Reshaping a minibinder against a Streptomyces MazG protein

The target was a Streptomyces protein containing the putative catalytic core domain of the NTP pyrophosphohydrolase MazG.

Target sequence: MTTRTKQTPPPSAAGPGPAEEDVWETILRLARRFDAHEDARGLDQAEQWTLQVLKIAEETGEASQAVIGARGTNPRKGDSHTWQDVLAEVADVIITGMVALARMRPDDAEQYLRRQLAAKAAKFLPGAPAADRPSPKEPA

Starting 66-residue minibinder: QYSLEFKDDEELFDKHDEVNERFKKVLKKLEDGKVTKEEKKFIIYALELNAKHLKRIAELEIEENN

Folding the sequences together gives this model.
């Protein structure tokens, strides 16, 4: 039995509304809903995690479609998308990836992601929190 | 049956968009535990086509910049 209670959030009795809901709380609810549905349909854990990863690939396909549409690269369809559409698909890739983390690590997905981010920051942003990257003059 | 050869970019981009929309629907169906041999073949094709689509985007950027 792996029950891990998050620290008690402050009550939202006087809060501004649903837009202040914790992002990871929402992600965990989505993950649990997918787990419950797929468990009920007889998928084992490896099948469920594999399917979740395949969903990331599908969202990447929607992002690349939107890039072609925003650049007008397909002469037949022209400017079928905007850069706002590209942004929306990138957000879907991120959300799908966060759901994958929550399904694979239901007790500490947020902490896991924070550790991964901290490791990258230590490698690429040494010595200064929130320091800007140097402006590159040319790509390497 | 599943071709990765296209006569031009228009055909590639159009096929990718069609296949990726079906890919989304097949993944939704797979949430119900219905996995057939044909669905596995289609998923593999969709992944290969996605990679070819991305590769073509990259090639066009190189050509544009000379």
């Amino acid at each position: 039995m792996t029950t891990r209670t998050k620290q008690t959030p402050p009550p939202s009795a006087a809060g501004p509304g649903p837009a202040e809901e914790d992002v990871w709380e929402t992600i965990l609810r989505l993950a649990r809903r997918f787990d419950a549905h797929e468990d009920a349909r007889g998928l084992d854990q490896a099948e469920q995690w594999t399917l979740q990863v395949l969903k990331i690939a599908e969202e990447t396909g929607e992002a690349s479609q939107a890039v072609i549409g925003a650049r007008g690269t397909n002469p037949r369809k022209g400017d079928s998308h905007t850069w706002q559409d590209v942004l929306a698909e990138v957000a879907d890739v991120i959300i799908t990836g966060m759901v994958a983390l929550a399904r694979m690590r239901p007790d500490d997905a947020e902490q896991y992601l924070r550790r991964q981010l901290a490791a990258k920051a230590a490698k690429f942003l040494p010595g200064a929190p929130a320091a800007d990257r140097p402006s590159p003059k040319e790509p390497a | 049956q599943y071709s990765l050869e296209f006569k031009d970019d228009e055909e590639l981009f159009d096929k990718h968009d069609e296949v990726n929309e079906r890919f989304k629907k097949v993944l939704k169906k797979l949430e119900d535990g219905k996995v057939t041999k044909e669905e596995k073949k289609f998923i593999i094709y969709a992944l290969e086509l996605n990679a070819k689509h991305l590769k073509r985007i990259a090639e066009l950027e190189i050509e544009e910049n000379n």

All structures and binding effects here, however plausible, were computed rather than measured.

The binder laid two helices against a largely helical site. Along the first, its D14 and D17 formed salt bridges with a target loop bearing R76 and K77, its H16 and N20 rested on target G61, and its L27, L30 and E31 gathered around target L51. The second helix ran past target A57, S64 and I68 to R71. Each variant was compared with the baseline, the best design up to that point.

1. E31F replaced a first-helix glutamate that touched target L51 and paired with K55, but lay near the like-charged E38. With it, the binder was predicted to grip more loosely than the baseline. No reliable pose emerged, though a phenyl ring may have been a poor match for these charged neighbours.

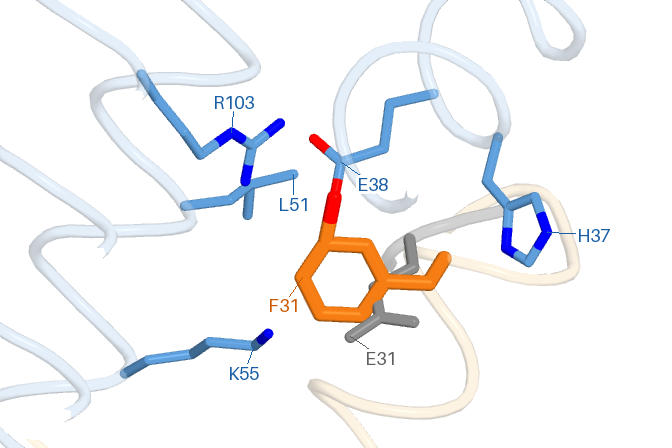
E31F is shown with the old side chain in gray, the new in orange, and target H37, E38, L51, K55 and R103 in blue. In every panel, a dashed line is a polar contact in that particular model; some don't hold up in repeat predictions, and the text doesn't count them.

2. L30F+E48K changed a leucine resting on target L51 and a second-helix glutamate with no stable target contact. The variant was computed to be as effective a binder as the baseline, which was retained. F30 also reached target L43 and L54, while K48 stayed unengaged, so wider contact brought no evident benefit.

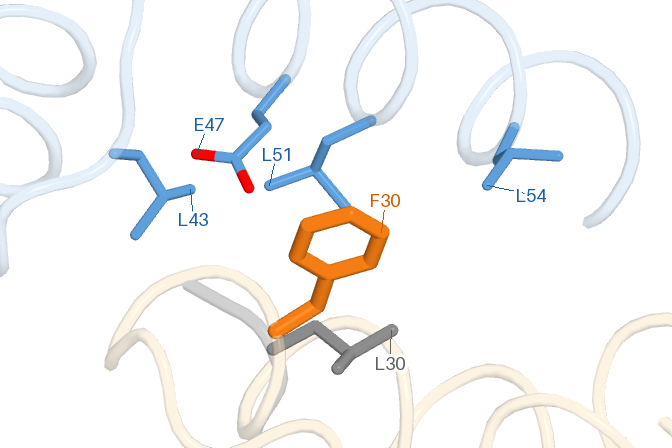
L30F is shown with target L43, E47, L51 and L54.

3. N50Q lengthened a second-helix side chain that hydrogen-bonded to the backbone of target A57. Against the baseline, the variant won on predicted affinity and was carried forward. Q50 kept that bond and also packed against target G61, suggesting that its extra methylene helped cover the surface left open by glycine.

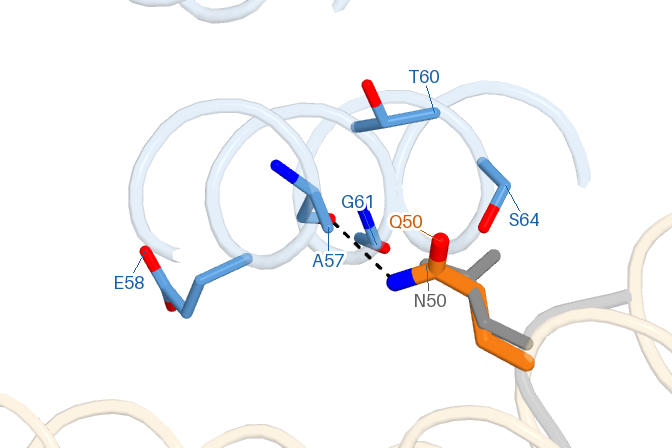
N50Q is shown with target A57, E58, T60, G61 and S64.

4. K24I+L47I altered a first-helix lysine that lay on target E58 and paired with E62, and a second-helix leucine that grazed target L54 and A57. With both made, the modelled grip was far looser. The binder could not be placed reliably. Losing the salt bridge was a plausible cause, but neither replacement was tested alone.

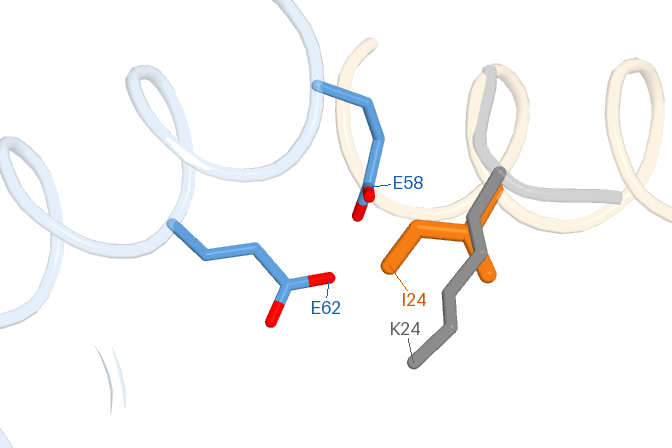
K24I is shown with target E58 and E62.

5. H16V+D17G changed the histidine on target G61 and the aspartate that touched target Q65 and paired with K77. The variant was predicted to be a weaker binder. V16 made no lasting contact, G17 only brushed target Q65, and binder N20 switched hydrogen-bond partners. Lost packing, the missing charge or glycine's tendency to loosen helices could each have contributed.

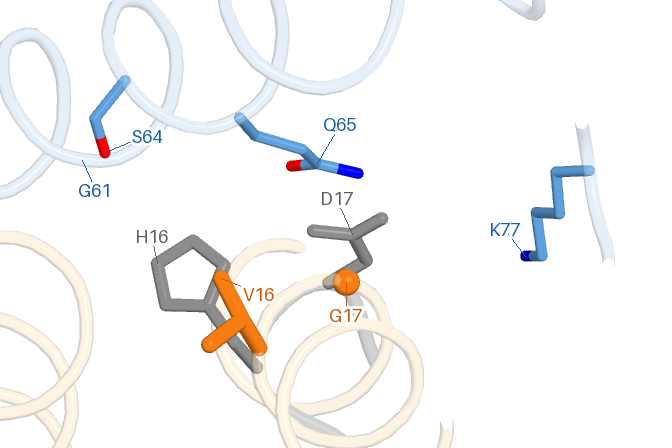
H16V+D17G is shown with target G61, S64, Q65 and K77.

6. N20H replaced an asparagine that sat on target G61 and hydrogen-bonded to the E58 backbone. The variant lost to the baseline on computed affinity. H20 preserved both interactions and added packing on target E58 and E62, while binder E10 lost a hydrogen bond to the target R76 backbone. These contacts did not clearly explain the decline.

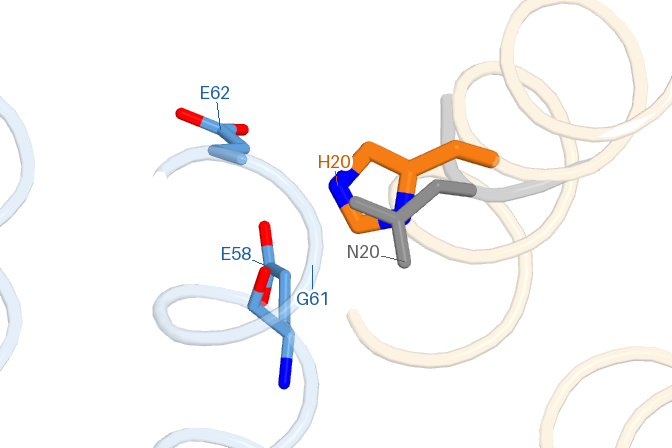
N20H is shown with target E58, G61 and E62.

7. E31Y+I57M changed the glutamate paired with target K55 and a second-helix isoleucine lying against target S64 and I68. The resulting binder was expected to grip far more loosely, and its pose was uncertain. As with E31F, a ring may have fitted poorly at position 31, though I57M could have shared the blame.

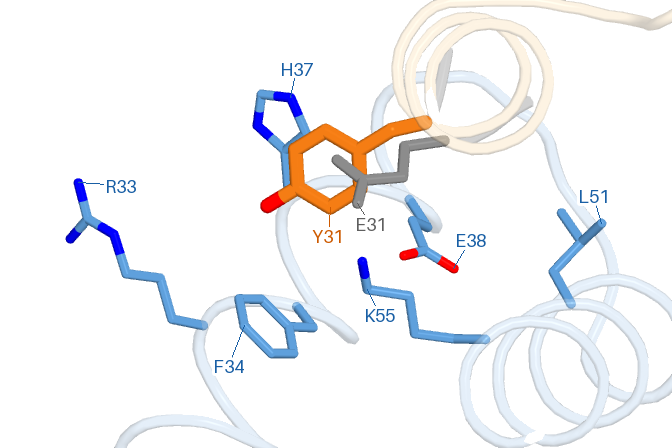
E31Y is shown with target F34, H37, E38, L51 and K55.

8. L30A+E61R shortened the leucine on target L51 and reversed a second-helix charge paired with target R71. The variant was modelled as an equally effective binder, and the baseline stood. A30 still touched target L51, while R61 had no regular partner, suggesting that neither the leucine's bulk nor this salt bridge was essential.

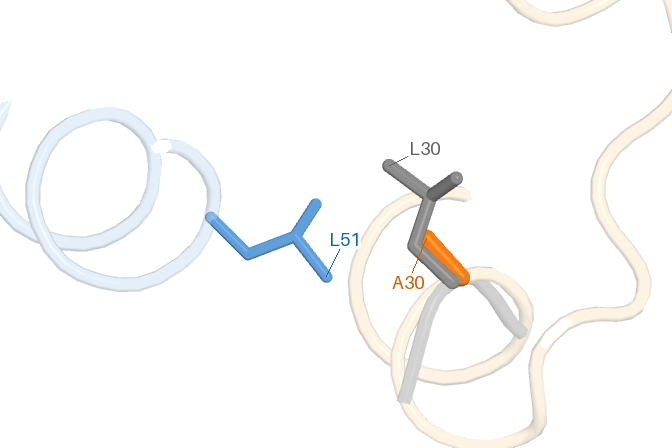
L30A is shown with target L51.

9. N20F put a phenyl ring in place of the asparagine contacting target G61 and the E58 backbone. The variant lost heavily on predicted affinity, with no dependable pose. Phenylalanine's side chain cannot donate a hydrogen bond, so it probably forfeited the backbone link and may also have crowded the site.

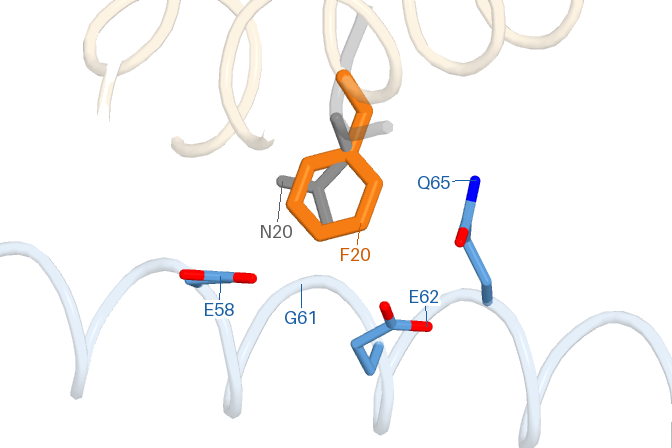
N20F is shown with target E58, G61, E62 and Q65.

10. L30F+E31Q changed two residues on target L51, the second also lying by target E38 and K55. Once both were made, the binder was predicted to grip more tightly, and it became the baseline. F30 reached target L43, while Q31 packed against target H37 and hydrogen-bonded to E38. Trading repulsion for a hydrogen bond plausibly outweighed the lost salt bridge, although the ring may also have helped.

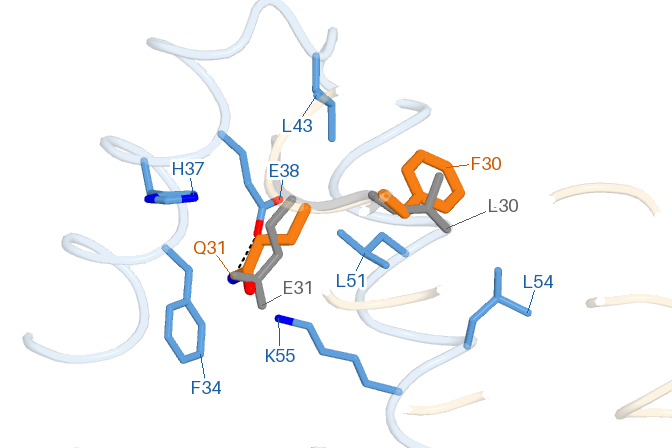
L30F+E31Q is shown with target H37, E38, L43, L51 and K55.

11. F23Y+L47I altered a first-helix ring lying on target A57 and E58, and the leucine skimming target L54 and A57. The variant was computed to be a weaker binder. Y23 added a hydrogen bond to the target L54 backbone, and I47 grazed only target A57. Burying a hydroxyl or placing a beta-branched residue in a helix may have cost more than the bond returned.

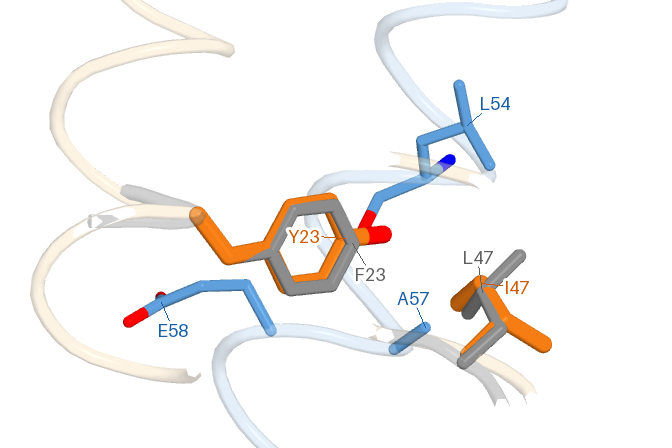
F23Y+L47I is shown with target L54, A57 and E58.

12. K24D+Q31M replaced the lysine paired with target E62 and the glutamine bonded to target E38. Against the baseline, it lost by a wide margin on modelled affinity. No trustworthy pose was found, but D24 would presumably have repelled target E58 and E62, and methionine could not donate glutamine's hydrogen bond.

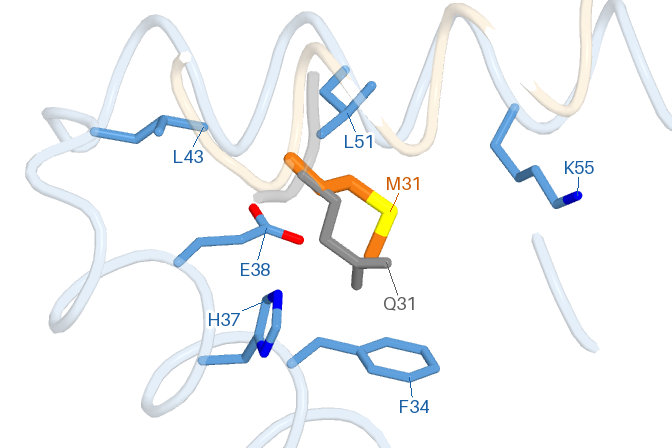
Q31M is shown with target F34, H37, E38, L43, L51 and K55.

13. H16F+N20H changed two residues resting on target G61, the second also hydrogen-bonded to target E58. With both in place, the predicted grip tightened, and the pair was kept. Both rings packed against target G61 and Q65, and H20 bonded to the target's E58 backbone and E62. Since N20H alone had hurt an earlier baseline, its value may have depended on its neighbours, or F16 may have outweighed its cost.

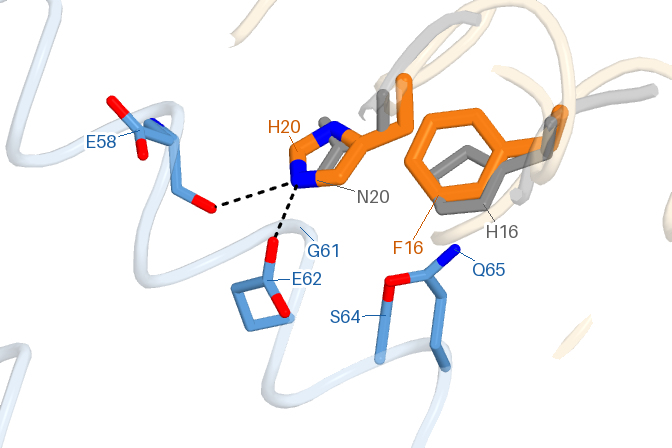
H16F+N20H is shown with target E58, G61, E62, S64 and Q65.

14. E10K+L27P altered a first-helix glutamate against target P75 and R76, and a leucine nestled among target L51, L54, K55 and E58. The variant was predicted to be a far weaker binder and had no convincing pose. Proline probably disrupted the helix, and lysine may have been repelled by target R76.

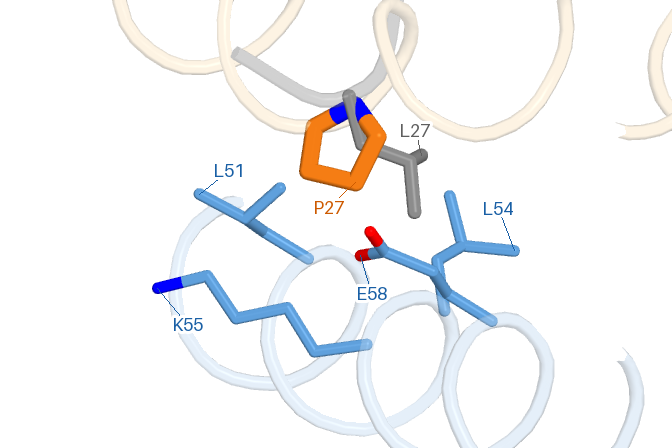
L27P is shown with target L51, L54, K55 and E58.

15. L60M+E64V changed two residues late in the second helix, one touching target T73 and the other paired with target R71. The variant tied on computed affinity and was not adopted. M60 kept its contact, while V64 gave up the salt bridge, suggesting that this end of the interface was tolerant.

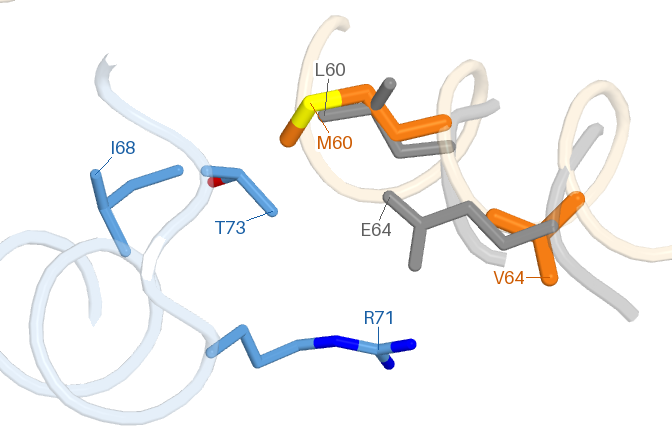
L60M+E64V is shown with target I68, R71 and T73.

16. E39D+Q50L changed a second-helix glutamate without lasting target contact and the glutamine bonded to the target A57 backbone. With these replacements the binder was expected to grip more tightly, and it became the baseline. D39 remained unengaged, L50 packed against target A57, and binder L54 gained contact with target T60. As with N50Q, improved packing could explain the gain, though a contribution from D39 was not excluded.

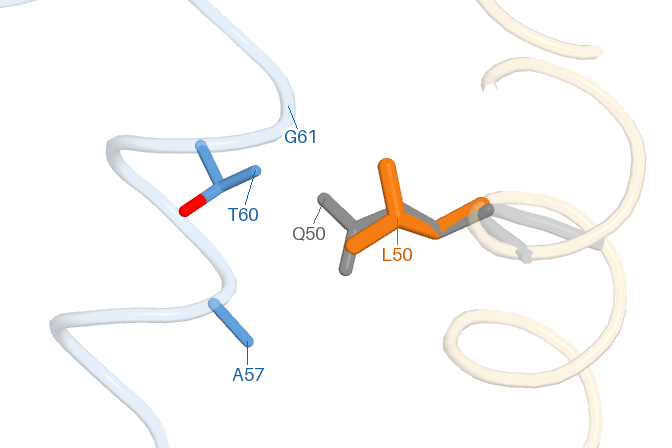
Q50L is shown with target A57, T60 and G61.

17. L27Y+E64P replaced the leucine on target L51, L54 and E58, and a glutamate paired with target R71. The variant was modelled as a weaker binder. Y27 hydrogen-bonded to the target L51 backbone, but binder F30 and Q31 lost some packing, and P64 made no stable contact. The larger ring may have displaced its neighbours, and proline may have frayed the helix end.

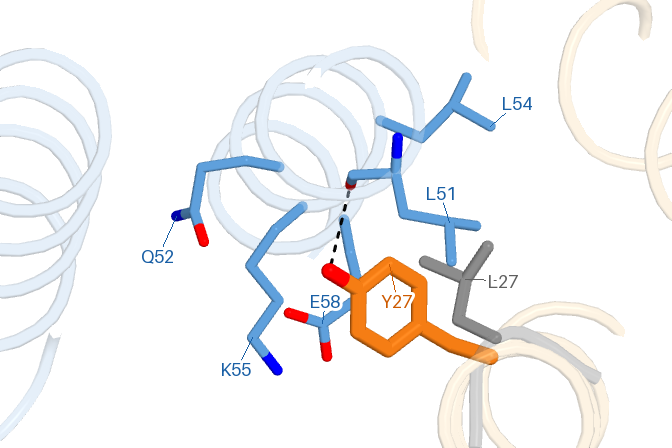
L27Y is shown with target L51, Q52, L54, K55 and E58.

The best design was variant 16, which carried H16F+N20H+L30F+E31Q+E39D+N50L and was predicted to bind far better than the start, with a confidently modelled interface.

Final sequence: QYSLEFKDDEELFDKFDEVHERFKKVLKKFQDGKVTKEDKKFIIYALELLAKHLKRIAELEIEENN

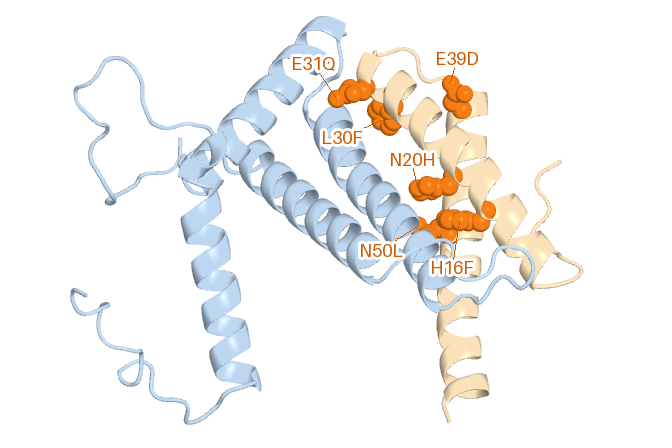
The final complex is shown with the target in pale blue, the binder in pale orange and the side chains that differ from the start as orange spheres.

Overall, the predictions favored a binder that covered the target helix from A57 to Q65. That meant phenylalanine at binder position 16 together with a hydrogen-bonding histidine at 20, leucine at 50, and a retained F23 and positively charged K24. Around target L51, they favored leucine at binder position 27 and phenylalanine at 30 alongside a neutral, polar glutamine at 31, able to bond to target E38.

At the edges, the favored design kept acidic binder residues 10, 14 and 17 facing target R76 and K77, and hydrophobic F13 and I57 against target I68. Either salt bridge to target R71 appeared dispensable, although they were never removed together. The predictions argued against phenylalanine at binder positions 20 or 31. On the less direct evidence of paired replacements, they also disfavored removing the charge at 17, losing the lysine at 24, proline or tyrosine at 27, tyrosine or methionine at 31, and isoleucine at 47.